The starting design is a nanobody against 4a-hydroxytetrahydrobiopterin dehydratase from an unclassified Ferrovum. All structures and binding outcomes here are computed predictions, with no experiment behind them.

Target sequence: MTQLLPLTDQDIAQALSQTLNNWSYVSQRLIRKWHTKNWLESMAVVNQISIIAEKEQHHPNLTIKYSEVIVELYTHDINAITRLDVILADAIEKDIQGIIN

Starting design: QVQLQESGGGLVQPGGSLRLSCAASGSISSDDVYGWYRQTPGNQRELVATIDDEGSTLYADSLKGRFTISRENAENTVYLQMNSLKPEDTAIYYCKYSDLDDPEDIYNYWGQGTQVTVSS

Predicted structure:
Amino acid sequence: MTQLLPLTDQDIAQALSQTLNNWSYVSQRLIRKWHTKNWLESMAVVNQISIIAEKEQHHPNLTIKYSEVIVELYTHDINAITRLDVILADAIEKDIQGIIN
Amino acid sequence: QVQLQESGGGLVQPGGSLRLSCAASGSISSDDVYGWYRQTPGNQRELVATIDDEGSTLYADSLKGRFTISRENAENTVYLQMNSLKPEDTAIYYCKYSDLDDPEDIYNYWGQGTQVTVSS
């Protein structure tokens, strides 16, 4: 079993410099928000995130609203950000950027 | 909408100091995050520092101790104090504003950048 370790501030800053520069670090969480046109687009985004999360075997907290989707990532078992959160965030950002206009 | 205006860049000798400012105006919320990024030609932007609405900060490791981010909420302004500047700090510095509560079309806002040049 792979041991889950909290990322250092340096690790998180590096992630935010690269593909995650549209994500925010707030209260030991990675946060991303997308504006959507309507409920159906919000559901489409969430469904795609759900597919990615199952593939990565790591799952975010999601908030779905009529015109926005909010993704919050951390590793619940240790209450910290781990490499699993960064890997999932990166996969989500790459895939959802192609869907949202 | 949010507008960001950076200032304070310029030419400085190695070992010198600069203070960058970024004033935000428009639809400013209370649940927000400011950041500073920098970019050299041919490279990706890199994070310098972030500061959230509670004052909690994150710094790139190589810059910790030389650079300090701070914010003045009454003026919707974020600052970057840069000390002990080195030629490798030469870059365009960008302000970033992220609104976690705003239901508007754009979540992340970027400034136009201010040039910092540290002569060798």

Numbering runs sequentially along each chain, not by an antibody scheme. The binder's framework residues Leu47 and Asp61 and its CDR2 residue Leu58 lie along the target helix spanning Asp9 to Gln18. In CDR3, Lys96 and Asn108 hydrogen-bond to the backbone of the target's Asn21 to Trp23 loop, while the residues between them reach the target's strands at Ser24, Val26, Lys33 and His35.

## Trial 1: positions 57 and 107

Swapping the binder's Thr57 to Leu and Tyr107 to Trp is expected to enhance affinity. In CDR3, Tyr107 hydrogen-bonds to target Ser24 and rests on Lys33; Trp instead bonds to the Asn22 backbone and spreads across Ile31, Arg32 and Lys33. In CDR2, Leu57 grazes target Tyr25, where Thr has no steady contact. Elsewhere, hydrogen bonds form to target Ser27 and Lys33, while some packing on Val26 and His35 goes. The broader ring may cover the strand better, though neither swap is tested alone. Both carry forward as the running best.

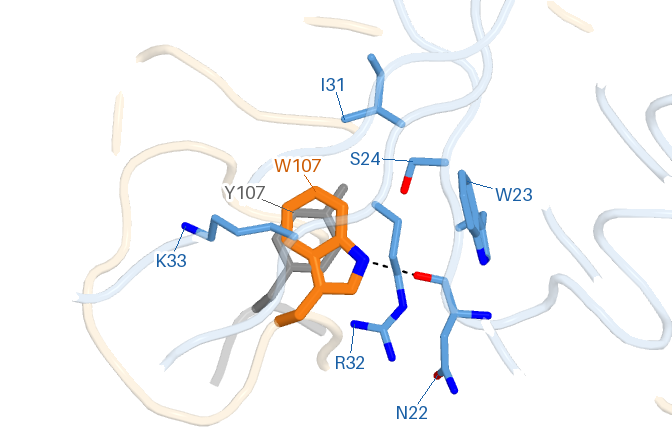
Tyr107 to Trp, old side chain in gray and new in orange, with target residues including Asn22, Ile31, Arg32 and Lys33 in blue. Here and below, any dashes link polar atoms that lie close in one sampled model; a bond that most other predictions lack is treated as absent in the text.

## Trial 2: position 99

Asp99 to Glu scores about level with the running best and is not kept. Either CDR3 residue bonds to target Lys33 through its own backbone, which may be why side-chain length matters little.

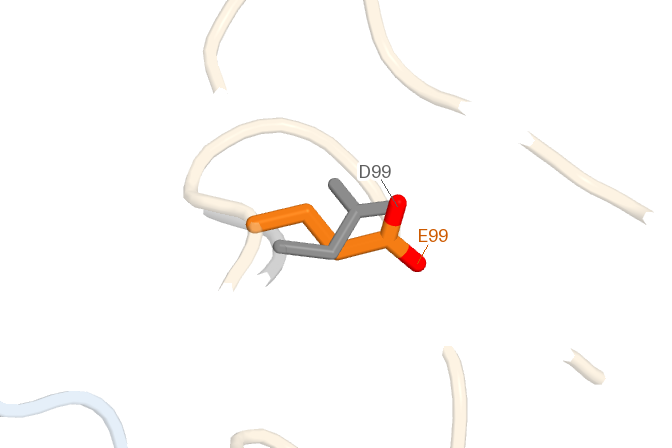
Asp99 to Glu, with no target residue near enough to draw.

## Trial 3: positions 52, 96 and 101

Together, Asp52 to Ala, Lys96 to Gly and Asp101 to Asn score far below the running best. Beforehand, CDR2's Asp52 bonds to the target backbone at Ser27, CDR3's Lys96 does so at Asn21 and Trp23, and Asp101 only brushes Lys33. The variant cannot be placed reliably. Removing side chains that grip the target backbone is a plausible cause, but the swaps cannot be separated.

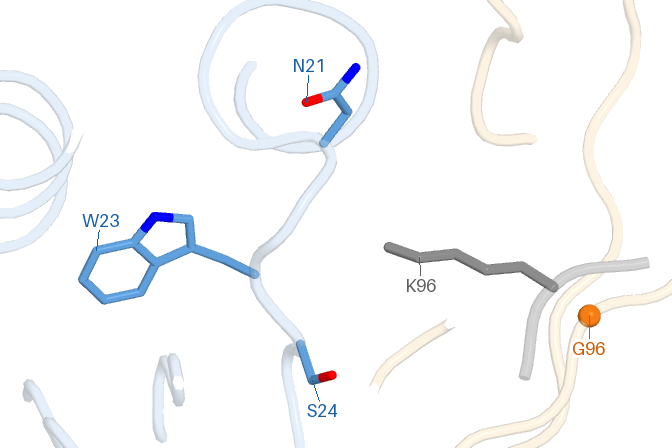
Lys96 to Gly beside target Asn21, Trp23 and Ser24.

## Trial 4: positions 98 and 100

Pairing Ser98 to Asn with Leu100 to Ala is expected to reduce affinity sharply. In the running best, Ser98 hydrogen-bonds to target Ser24, and the Leu100 backbone to target Lys33. The variant has no dependable pose, so a disturbed CDR3 shape is only a guess.

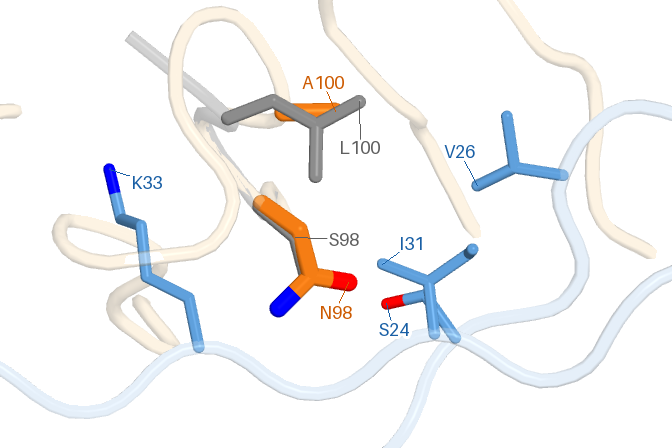
Ser98 to Asn and Leu100 to Ala, laid onto the earlier pose, with target Ser24, Val26, Ile31 and Lys33.

## Trial 5: positions 59, 98 and 105

With Tyr59 to Arg, Ser98 to Thr and Asp105 to Thr, the design scores below the running best. Binder positions 59 and 105 stay in marginal contact with target Asp9 and His35, respectively. Thr98 loses the hydrogen bond to target Ser24, and other CDR3 contacts with Asn22 and Lys33 go too. Threonine's extra methyl may misalign its hydroxyl, although the other swaps could contribute.

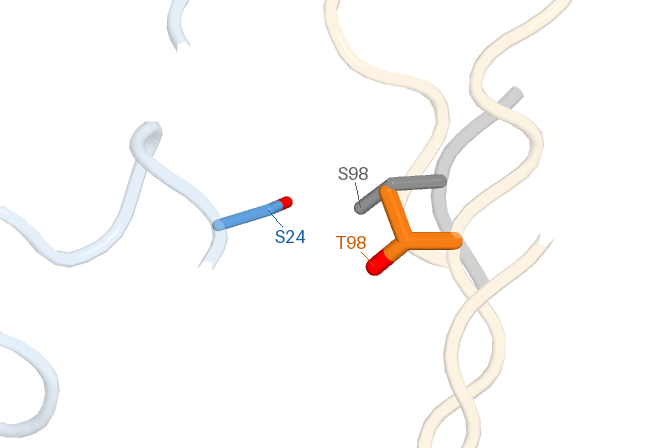
Ser98 to Thr next to target Ser24.

## Trial 6: position 58

Leu58 to Tyr is expected to reduce affinity greatly. This CDR2 leucine nestles against target Asp9, Ile12 and Tyr25, where helix meets strand. With tyrosine no reliable pose emerges, suggesting that the site cannot take a long, rigid ring.

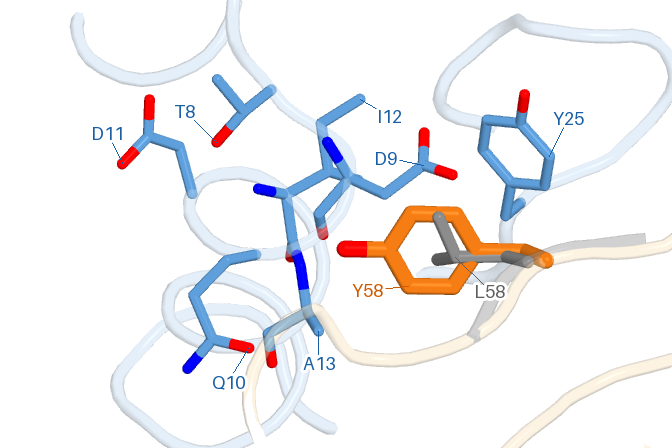
Leu58 to Tyr, laid onto the earlier pose, near target Asp9, Ile12, Ala13 and Tyr25.

## Trial 7: positions 58 and 108

The combination of Leu58 to Ile and Asn108 to Tyr scores far below the running best, and its placement is uncertain. Isoleucine branches closer to the backbone and may fit target Ile12 and Tyr25 poorly, while tyrosine replaces a CDR3 amide that hydrogen-bonds to target Asn22. Either could be responsible.

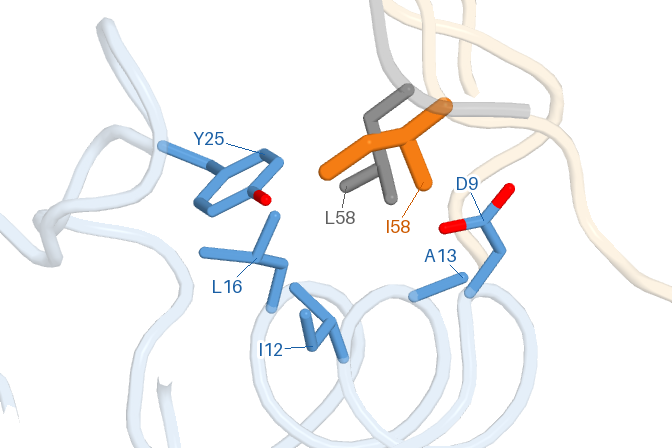
Leu58 to Ile among target Asp9, Ile12, Ala13, Leu16 and Tyr25.

## Trial 8: position 33

Changing the binder's Val33 to Tyr is expected to reduce affinity by a wide margin. This CDR1 valine sits against target Ser24. The variant finds no trustworthy pose, perhaps because the ring crowds that strand.

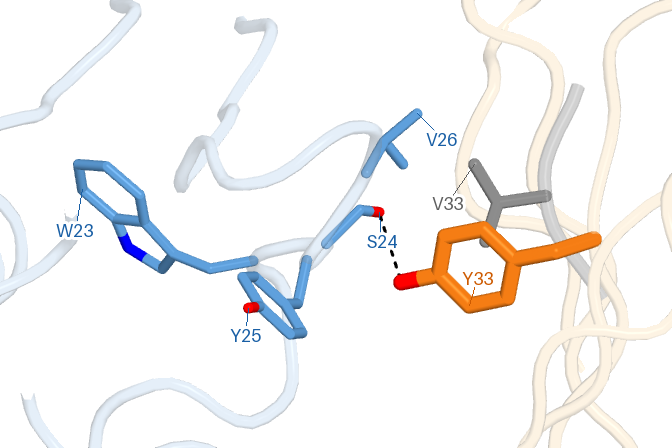
Binder Val33 to Tyr facing target Trp23, Ser24, Tyr25 and Val26.

## Trial 9: position 58

Leu58 to Phe scores far below the running best, with no convincing pose to replace leucine's fit against target Asp9, Ile12 and Tyr25. Since Phe lacks tyrosine's hydroxyl, size or shape is the likelier problem with both rings.

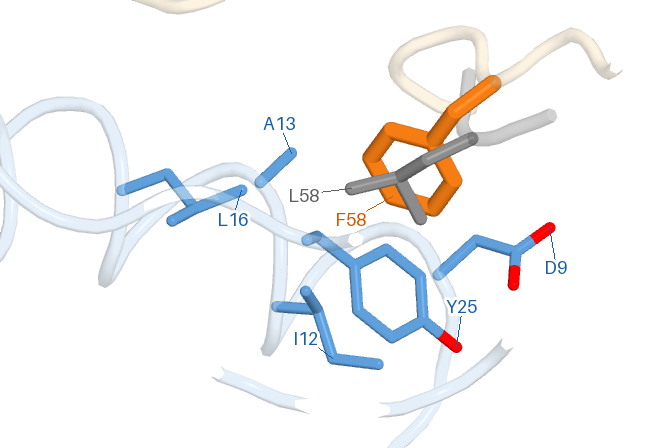
Leu58 to Phe with target Asp9, Ile12, Ala13, Leu16 and Tyr25.

## Trial 10: positions 58 and 59

Leu58 to Asn with Tyr59 to Ser is expected to reduce affinity steeply, and the complex cannot be modelled with confidence. Asparagine is near leucine in size but polar, probably a poor partner for target Ile12 and Tyr25. Tyr59 only skims target Asp9, though its swap may also count.

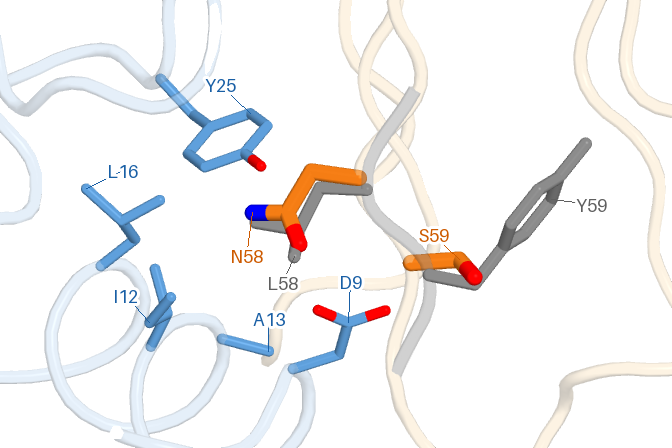
Leu58 to Asn and Tyr59 to Ser, laid onto the earlier pose, near target Asp9, Ile12 and Tyr25.

## Trial 11: positions 33 and 104

A binder carrying Val33 to Leu and Glu104 to Val scores far below the running best and lacks a reliable pose. Glu104 in CDR3 hardly reaches target His35, whereas Val33 lies against target Ser24. Crowding at binder position 33 would fit the tyrosine result too, but this trial does not isolate it.

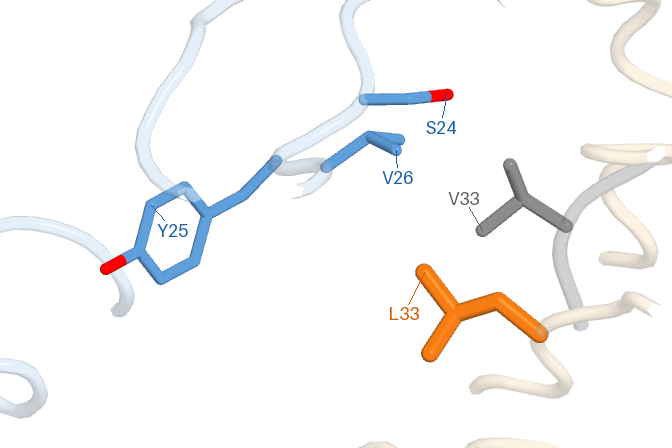
Binder Val33 to Leu beside target Ser24, Tyr25 and Val26.

## Trial 12: position 102

Asp102 to Glu leaves expected affinity about unchanged and is not kept. The bond from this CDR3 residue's backbone to target Lys33 survives, so the side chain seems secondary. Added packing on target Val26 and His35 brings no clear gain.

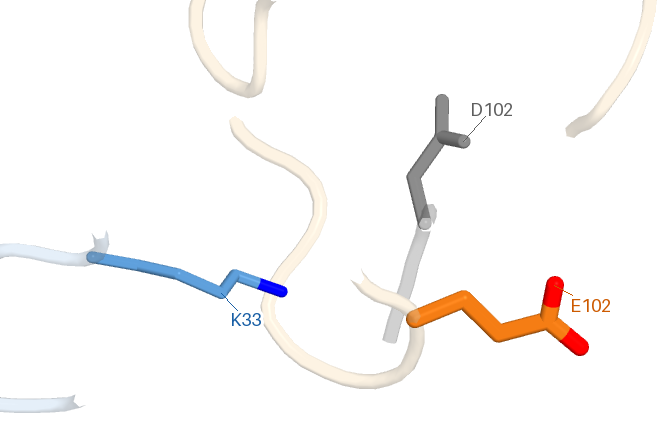
Asp102 to Glu near target Lys33.

## Trial 13: position 108

Asn108 to Trp scores below the running best. Tryptophan still leans on target Asn22 but gives up asparagine's hydrogen bonds to it. Binder Trp107 also loses its hold on target Asn22 and Ile31, and binder Tyr37 its bond to the Leu16 backbone. Bulk appears a poor substitute for an amide here.

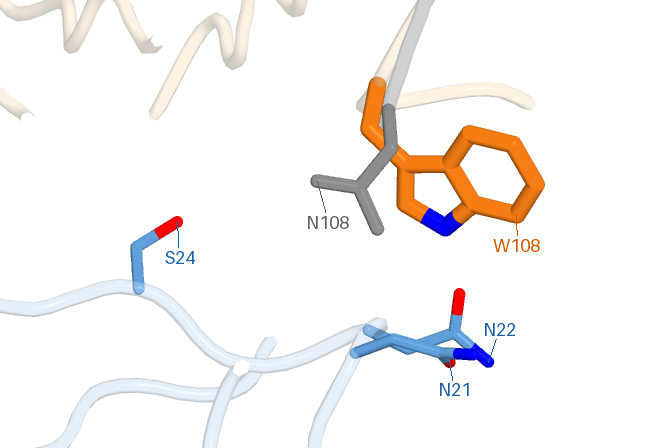
Asn108 to Trp with target Asn21, Asn22 and Ser24.

## Trial 14: position 105

Asp105 to Pro is expected to enhance affinity and joins the running best. Aspartate scarcely meets target His35, while proline settles against it. Binder Leu58 gains contact with target Ala13, although Glu54 loses its bond to target Ser27 and Asn108 its packing on target Asn22. Proline may help by offering the histidine a compact nonpolar surface and stiffening CDR3.

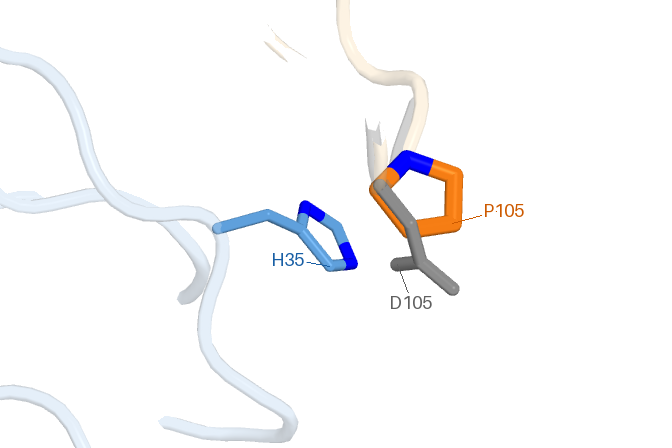
Asp105 to Pro beside target His35.

## Trial 15: positions 98, 99 and 108

Ser98 to Asp, Asp99 to Ser and Asn108 to Gln together score above the running best, and all carry forward. Asp98 keeps the hydrogen bond to target Ser24, and Ser99 the backbone bond to Lys33. Gln108 still bonds to the target's Asn22 backbone, trading the side-chain bond for packing. Binder Asp52 and Trp107 gain bonds to target Ser27 and Lys33, respectively, while some contacts with Ala13, Trp23 and Val26 go. These mixed changes do not single out a cause.

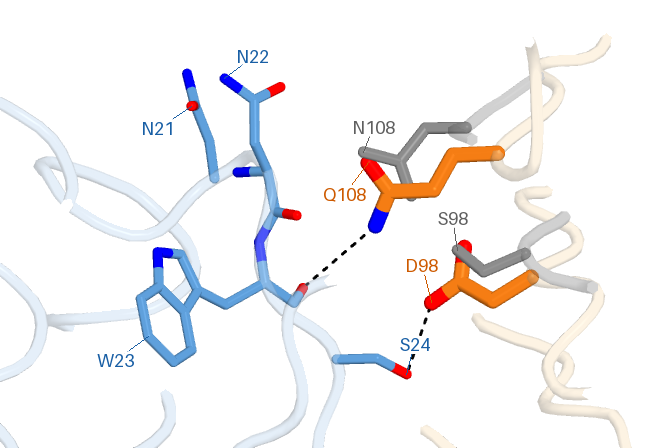
Asn108 to Gln and Ser98 to Asp with target Asn21, Asn22, Trp23 and Ser24.

## Trial 16: positions 100, 105 and 108

Combining Leu100 to Gly, Pro105 to Tyr and Gln108 to His is expected to reduce affinity greatly. Gly100 retains little of leucine's contact with target Val26, and Tyr105 leaves target His35 to graze Lys33. His108 does hydrogen-bond to target Asn22, but the pose shifts, costing CDR2 its bonds to Ser27 and its packing on Ile12. Lost CDR3 packing and added flexibility may be the cause, though no swap is isolated.

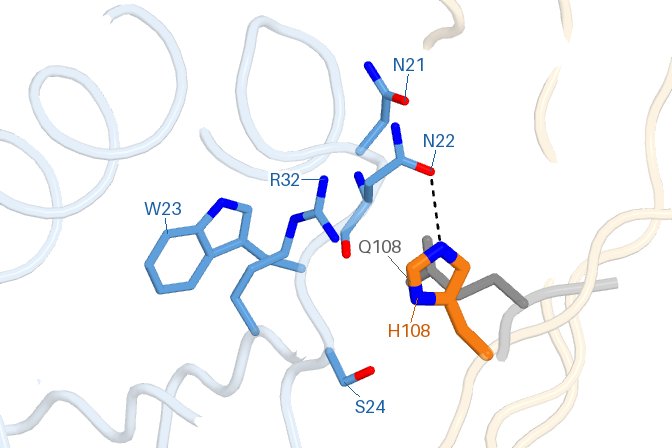
Gln108 to His with target Asn21, Asn22, Trp23, Ser24 and Arg32.

## The final design and what the target wants

The overall best comes from trial 15 and carries Thr57 to Leu, Ser98 to Asp, Asp99 to Ser, Asp105 to Pro, Tyr107 to Trp and Asn108 to Gln. It scores far above the start, with a confidently predicted interface.

Final design: QVQLQESGGGLVQPGGSLRLSCAASGSISSDDVYGWYRQTPGNQRELVATIDDEGSLLYADSLKGRFTISRENAENTVYLQMNSLKPEDTAIYYCKYDSLDDPEPIWQYWGQGTQVTVSS

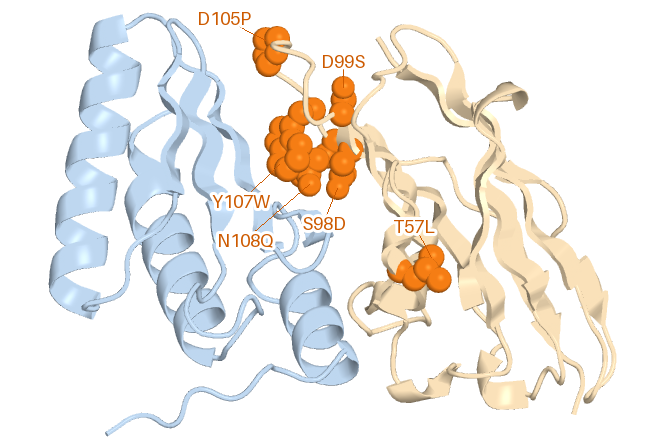
The final complex, target in pale blue and binder in pale orange, with side chains that differ from the start as orange spheres.

On the evidence of single swaps, the predictions favor a binder with leucine at 58 against target Ile12 and Tyr25, a small valine at 33 by target Ser24, and proline at 105 on target His35. With less certainty, they favor tryptophan at 107 across target Arg32 and Lys33, an amide at 108 for target Asn22, Ser or Asp at 98 for target Ser24, and leucine at 100 over target Val26. Binder Asp52 and Lys96 look worth keeping for their bonds to the target backbone, while Leu47 and Asp61 hold the helix but are untested. Positions 99 and 102 bond through their backbones and tolerate Glu for Asp.

The predictions disfavor aromatic rings at binder positions 33, 58 and 108 and, from combined swaps only, Ile or Asn at 58 and shortened side chains at 52, 96 and 100.